Biochemist: The target is a type II toxin-antitoxin system death-on-curing family toxin from a Chloroflexota bacterium: MAIYLTALDVEALHVFVMERTGNAPASLRDRALLESAVMRPQMAVHYANADLLAQCALLAVGISQAQAFVDGNKRTAFIAADVFLRANGCLFTEDPLEMARRLEAVASRGGSEEETTAGFAQCLRANVILSQFG

The starting nanobody, numbered sequentially, is: QVQLVESGGGLVQAGGSLRLSCAASGFTFSSHFMHWYRQAPGKEREWVAAIFVDGSSTHYADSVKGRFTISRDNAKNTVYLQMNSLKPEDTAVYYCNVWIYDEGFKLDDYWGQGTQVTVSS

Predicted starting complex, target first:
Amino acid sequence: MAIYLTALDVEALHVFVMERTGNAPASLRDRALLESAVMRPQMAVHYANADLLAQCALLAVGISQAQAFVDGNKRTAFIAADVFLRANGCLFTEDPLEMARRLEAVASRGGSEEETTAGFAQCLRANVILSQFG
Amino acid sequence: QVQLVESGGGLVQAGGSLRLSCAASGFTFSSHFMHWYRQAPGKEREWVAAIFVDGSSTHYADSVKGRFTISRDNAKNTVYLQMNSLKPEDTAVYYCNVWIYDEGFKLDDYWGQGTQVTVSS
Repeated sequence: MAIYLTALDVEALHVFVMERTGNAPASLRDRALLESAVMRPQMAVHYANADLLAQCALLAVGISQAQAFVDGNKRTAFIAADVFLRANGCLFTEDPLEMARRLEAVASRGGSEEETTAGFAQCLRANVILSQFG
Repeated sequence: QVQLVESGGGLVQAGGSLRLSCAASGFTFSSHFMHWYRQAPGKEREWVAAIFVDGSSTHYADSVKGRFTISRDNAKNTVYLQMNSLKPEDTAVYYCNVWIYDEGFKLDDYWGQGTQVTVSS
């Protein structure tokens, strides 16, 4: 069973993201949207047998597109995906900034949420390895 | 500067209990994920438990589930590991660990120096 982030965990990551980019933490616009986003991976396992990388893509798209924060949603989505993968024994094969750019490029194509999620999952499958220690 | 200092290790008979503490400084403790790892002689370091920012979000290695409990006290910047029903195979150096993003947004590990736990038969 995978290890999952809660809404409180993602809020903490958002504070970190905003601090490191020189901004005050943005208020949480809608906690229910965030709670829905963090539950998507577990729901997809139950209803669709989603593998770990599909779950990661659902988490990232959920956070990014839910717009639960006033600002910083895309970077928070990337950081949450990074933490989720590491907690579950996976690492990006490339530099974190390059991975963030690849994931943003998928999101910018303007497809449906389902198409964006599939694109994220495909990007992850090409760029993630198993971690020996994590 | 990030510092993690473990304490509470010692010698205990099988079936006994110990409570480990890890005092943290140099980062905003309440907003970070905390972990316990252990390393037995001649073996690789292995993950034991994690506690996330939501203090009810706790995770355990199968070998310790039901026997070990991780908790945190954000007012004291301290994470704990309550170890019950100890077995000789729990003998190891126990390490506290935190994940912190560096200035380039790379997720790095920070480790304490460890505390020895020895469980006698």

Structural biologist: All structures and outcomes here come from computation, not from measurement.

Biochemist: What comes of changing the binder's serine 57 to asparagine and aspartate 108 to glutamate?

Structural biologist: Ser57 only grazes target Tyr4, Thr6 and Asp9, and Asp108 grazes target Arg86. The modelled interface improves greatly, making this variant the incumbent, the design to build on. Asn57 hydrogen-bonds to the target's Tyr4 backbone and Asp9 and rests against Thr6. Glu108 makes no lasting contact, so Asn57 probably matters more, though this pair cannot separate them.

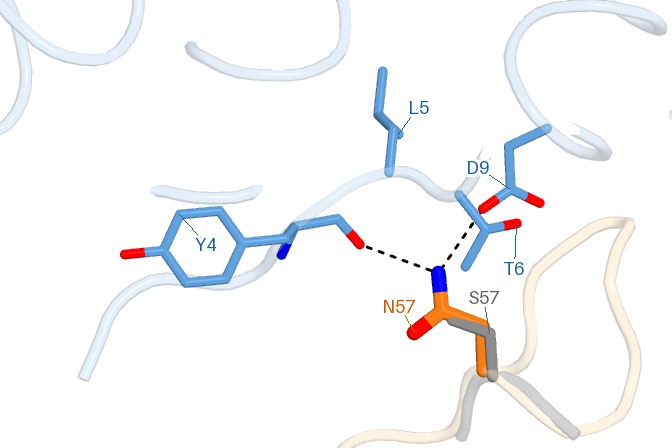
Serine 57 to asparagine near target Tyr4, Thr6 and Asp9, with the old side chain gray, the new orange and target residues blue. Throughout, dashed lines are the polar contacts of just the one model drawn; the text goes by what most predictions agree on, which may be fewer bonds.

Biochemist: And lysine 106 to arginine?

Structural biologist: Lys106 brushes target Pro96. The variant is predicted to bind more tightly and becomes the incumbent. Arg106 lies against Pro96, perhaps because its flat guanidinium offers the ring more surface.

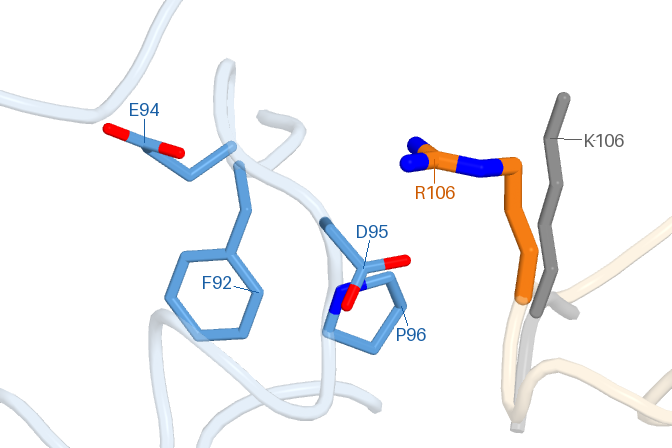
Lysine 106 to arginine near target Asp95 and Pro96.

Biochemist: What about tyrosine 101 to phenylalanine?

Structural biologist: Tyr101 sits among target Phe16, Ile79, Asp82 and Val83, hydrogen-bonding to Asp82. The replacement is computed to be strongly unfavorable. Phe101 keeps the hydrophobic contacts and has a backbone hydrogen bond to target Arg20, but lacks the hydroxyl for Asp82, which seems costly in this design.

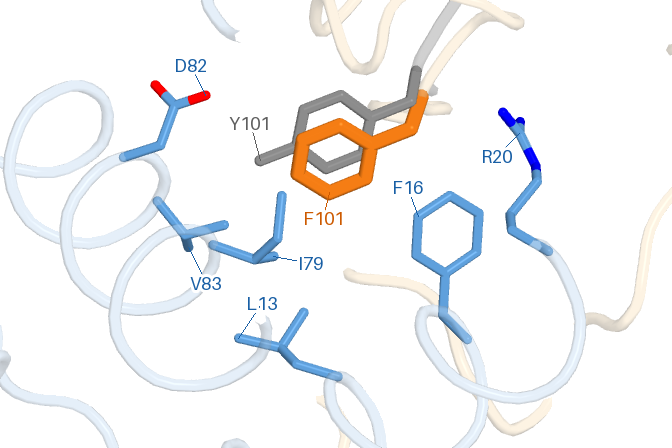
Tyrosine 101 to phenylalanine among target Phe16, Ile79, Asp82 and Val83.

Biochemist: Valine 53 to leucine, with phenylalanine 105 to glycine?

Structural biologist: Val53 touches target Ala12 and has a backbone hydrogen bond to Asp9; Phe105 covers target Phe16, Arg20, Ile79 and Pro96. The modelled interface deteriorates sharply. Leu53 reaches target Leu13, but Gly105 hardly meets the target. Losing the ring probably uncovers a hydrophobic patch, although either replacement may contribute.

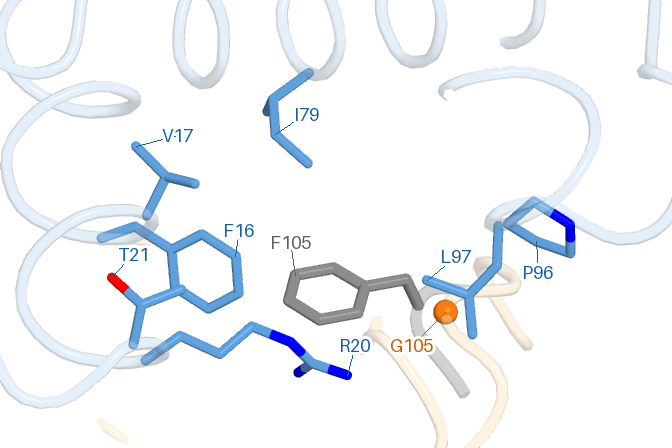
Phenylalanine 105 to glycine near target Phe16, Arg20, Ile79 and Pro96.

Biochemist: Suppose we combine phenylalanine 52 to asparagine, tyrosine 101 to phenylalanine, glycine 104 to phenylalanine and leucine 107 to tyrosine.

Structural biologist: Phe52 contacts target Ile3, Leu5 and Asp9, and Tyr101 bonds to target Asp82. Gly104 skims target Arg20 and Pro96, while Leu107 holds target Arg86 through packing and a backbone hydrogen bond. This variant is predicted to bind far more weakly. It has no reliable placement on the target, so contacts cannot explain the loss.

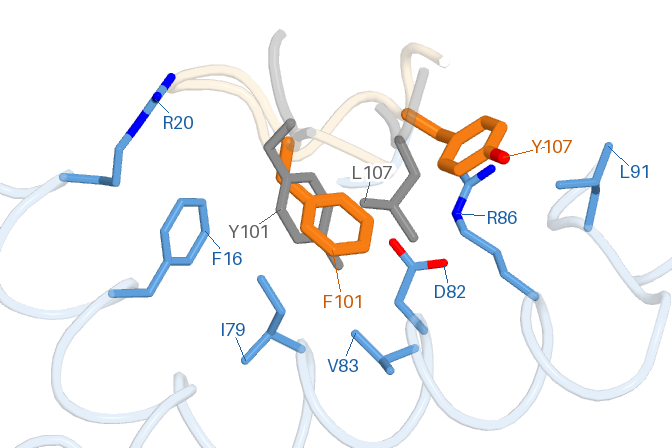
Tyrosine 101 to phenylalanine and leucine 107 to tyrosine near target Phe16, Asp82 and Arg86.

Biochemist: How does valine 53 to leucine fare alone?

Structural biologist: Val53 still sits by target Asp9 and Ala12. The replacement is computed to be unfavorable, so the incumbent stays. Leu53 adds target Leu13, but binder Phe33, Asp54 and Phe105 lose contact with target Asp9, Thr6 and Phe16, respectively. The extra bulk may disturb the fit in this setting.

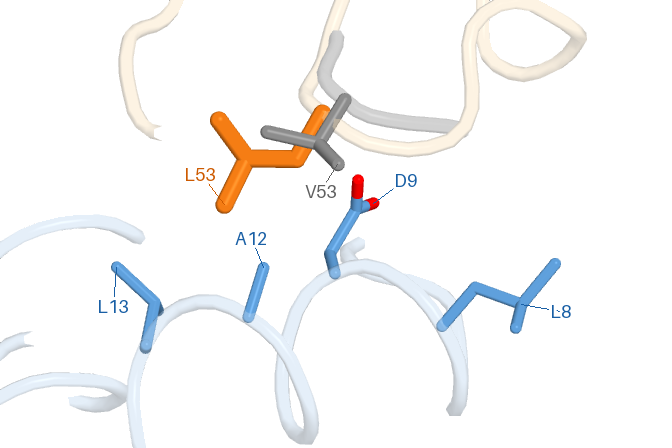
Valine 53 to leucine near target Asp9, Ala12 and Leu13.

Biochemist: What about serine 31 to phenylalanine, histidine 32 to serine, valine 53 to leucine and tyrosine 101 to phenylalanine together?

Structural biologist: Ser31 and His32 have no stable target contacts; Val53 and Tyr101 sit as before. The modelled interface improves, and all four enter the incumbent. Phe31 lies across target Val15, Phe16 and Glu19, while Ser32 stays unengaged. Leu53 meets target Ala12 and Leu13, and Phe101 meets target Phe16, Ile79 and Val83. Those two replacements are each computed to be unfavorable alone, so Phe31's new helix contacts may compensate or alter the fit, but no variant isolates that.

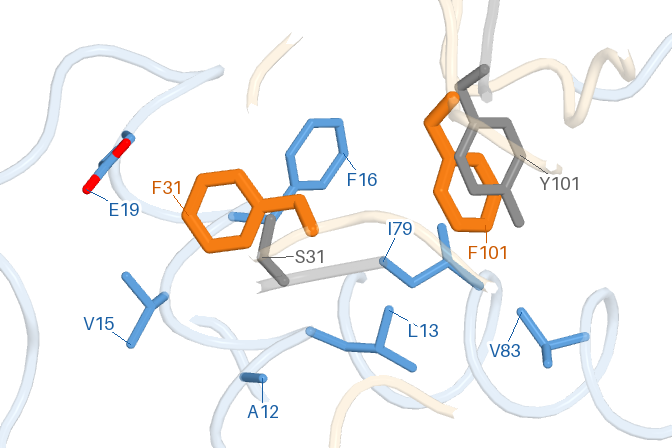
Serine 31 to phenylalanine and tyrosine 101 to phenylalanine near target Val15, Phe16, Glu19 and Ile79.

Biochemist: Histidine 59 to glutamine, plus phenylalanine 105 to valine?

Structural biologist: His59 touches target Ile3, and Phe105 now spans target Phe16, Val17, Arg20, Thr21 and Ile79. Predicted binding is much weaker. Gln59 keeps Ile3 and adds a hydrogen bond to the target's Tyr4 backbone, but Val105 retains only Phe16 and Ile79. Valine seems too small for that patch, though Gln59 may also cost something.

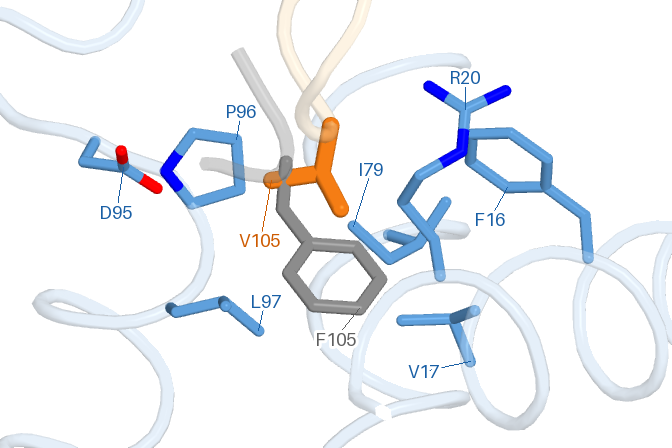
Phenylalanine 105 to valine near target Phe16, Val17, Arg20 and Ile79.

Biochemist: What does asparagine 57 to serine do?

Structural biologist: Asn57 links target Tyr4, Thr6 and Asp9. With serine restored, the modelled interface deteriorates greatly. Ser57 keeps only the Asp9 hydrogen bond, suggesting that the longer amide is needed to reach the target's backbone as well.

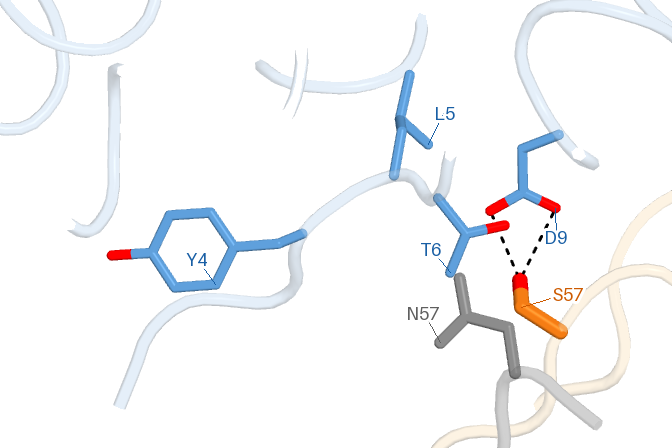
Asparagine 57 to serine near target Tyr4, Thr6 and Asp9.

Biochemist: And phenylalanine 33 to leucine, asparagine 57 to tyrosine, glutamate 103 to threonine and leucine 107 to isoleucine?

Structural biologist: Phe33 contacts target Leu13 and Val83, and Asn57 makes the links just described. Glu103 forms a salt bridge with target Arg20, and Leu107 lies against target Val83 and Arg86. The combination is computed to be highly unfavorable. No trustworthy bound structure emerges, leaving the cause open.

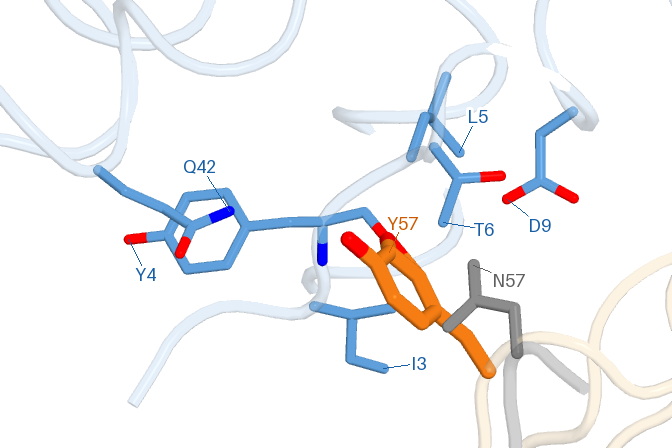
Asparagine 57 to tyrosine near target Tyr4, Thr6 and Asp9.

Biochemist: How about phenylalanine 31 to histidine, phenylalanine 52 to asparagine, leucine 53 to glutamine and aspartate 54 to asparagine?

Structural biologist: The first three cover hydrophobic target residues, including Ile3, Leu5, Leu13 and Phe16. Asp54 hydrogen-bonds to target Thr6 and lies near the like-charged Asp9. The variant is predicted to bind much more weakly. Its position is uncertain, so lost hydrophobic packing is only a plausible guess.

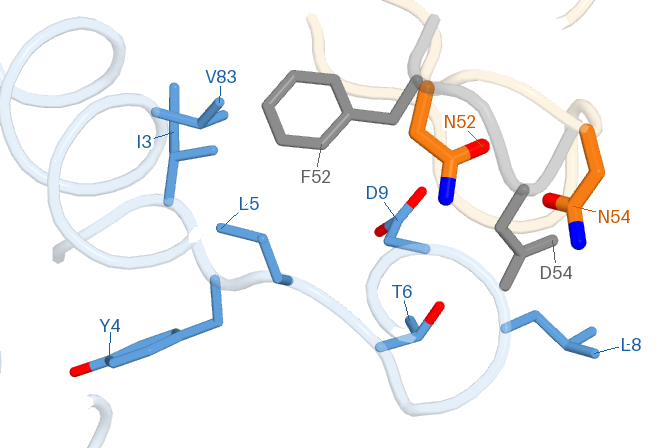
Phenylalanine 52 to asparagine and aspartate 54 to asparagine, laid onto the earlier design's pose, near target Ile3, Leu5, Thr6 and Asp9.

Biochemist: Leucine 53 to methionine?

Structural biologist: Leu53 touches target Ala12 and Leu13, with a backbone hydrogen bond to Asp9. Predicted binding is essentially unchanged, and leucine stays. Met53 makes the same contacts, presumably because it is similarly sized and nonpolar.

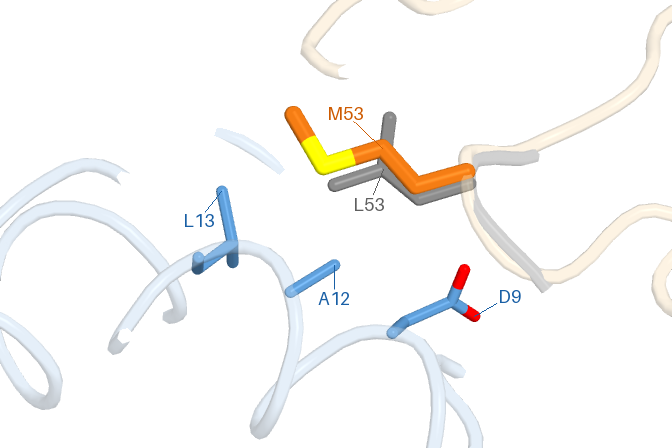
Leucine 53 to methionine near target Asp9, Ala12 and Leu13.

Biochemist: What happens with histidine 59 to isoleucine?

Structural biologist: His59 rests on target Ile3. The modelled interface deteriorates severely. Ile59 still touches Ile3, but binder Phe52 no longer does, and hydrogen bonds from binder Leu53 to target Asp9 and binder Asp54 to target Thr6 disappear. The branched side chain may displace the neighboring loop.

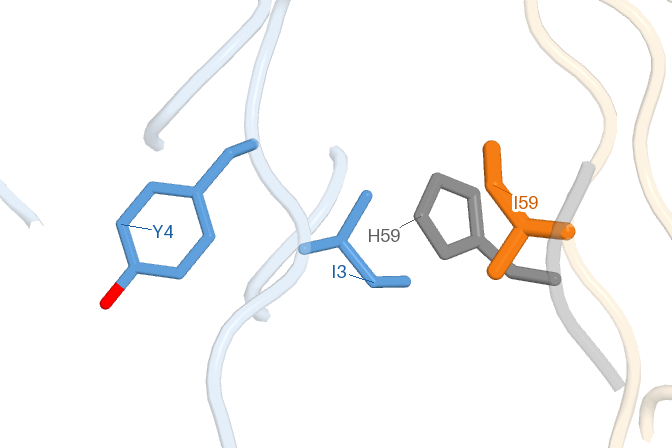
Histidine 59 to isoleucine near target Ile3 and Tyr4.

Biochemist: Phenylalanine 101 to glycine, with glutamate 108 to alanine?

Structural biologist: Phe101 nestles against target Phe16, Ile79 and Val83, while Glu108 only brushes target Arg86. The pair is computed to be unfavorable. Gly101 scarcely reaches the target, Ala108 remains marginal, and binder Phe105 loses target Ile79. The missing ring is the likelier cause.

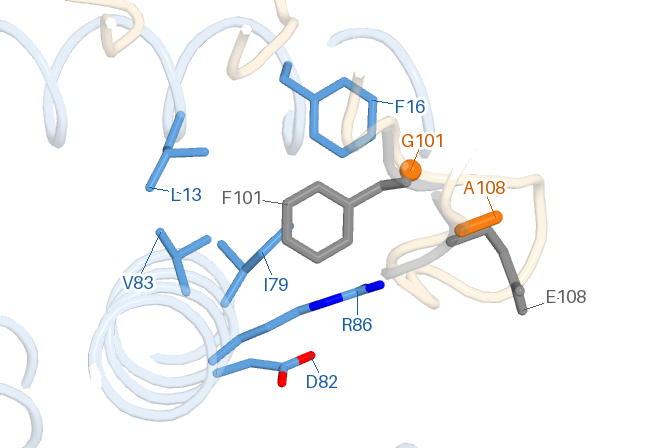
Phenylalanine 101 to glycine and glutamate 108 to alanine near target Phe16, Ile79, Val83 and Arg86.

Biochemist: And phenylalanine 31 to tyrosine?

Structural biologist: Phe31 covers target Val15, Phe16 and Glu19. The modelled interface holds about level, so the incumbent stands. Tyr31 keeps those contacts and adds a hydrogen bond to Glu19, perhaps offset by the cost of shedding water.

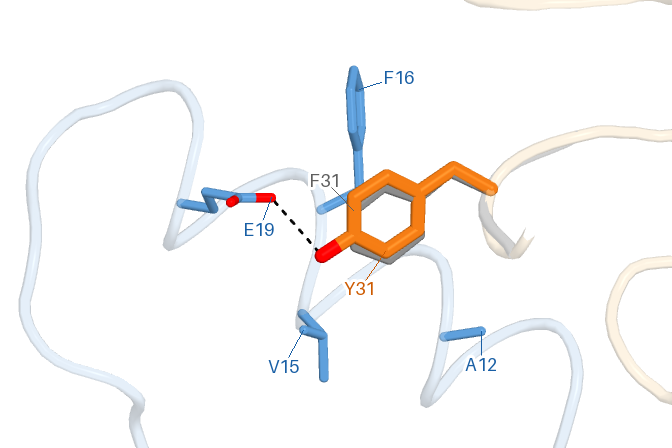
Phenylalanine 31 to tyrosine near target Val15, Phe16 and Glu19.

Biochemist: Which design is best overall?

Structural biologist: The incumbent, carrying Phe31, Ser32, Leu53, Asn57, Phe101, Arg106 and Glu108, is predicted to bind far more tightly than the start: QVQLVESGGGLVQAGGSLRLSCAASGFTFSFSFMHWYRQAPGKEREWVAAIFLDGSNTHYADSVKGRFTISRDNAKNTVYLQMNSLKPEDTAVYYCNVWIFDEGFRLEDYWGQGTQVTVSS

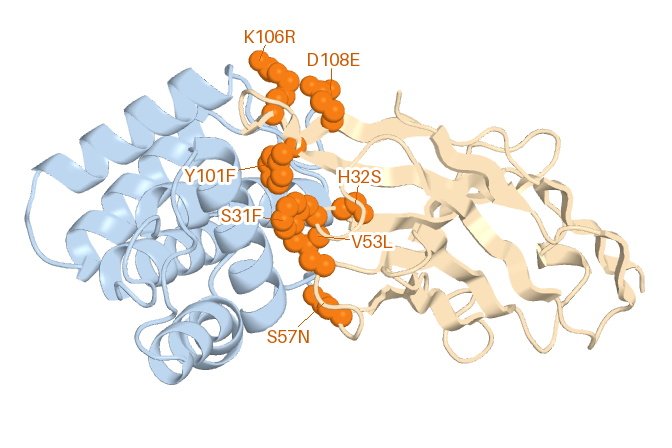
The final complex, with the target pale blue, the binder pale orange and side chains that differ from the start as orange spheres.

Biochemist: So what does this target want from a binder?

Structural biologist: The predictions favor aromatic rings at binder positions 31, 101 and 105, around target Phe16, and hydrophobic cover from binder Phe33, Phe52 and Leu107, though these last three are never varied alone. Leucine or methionine suits position 53 in the final setting. Binder Asn57 and His59 are favored against the target's N-terminal loop, and Arg106 against target Pro96. Salt bridges complete the model, joining binder Glu103, Arg106 and Asp109 to target Arg20, Asp95 and Arg86, respectively.

The predictions discourage serine at 57 and isoleucine at 59 and, less certainly, small residues at 101 or 105 and polar ones at 52. They also show that context matters: Leu53 and Phe101 each fare worse alone, yet both belong to the best combination.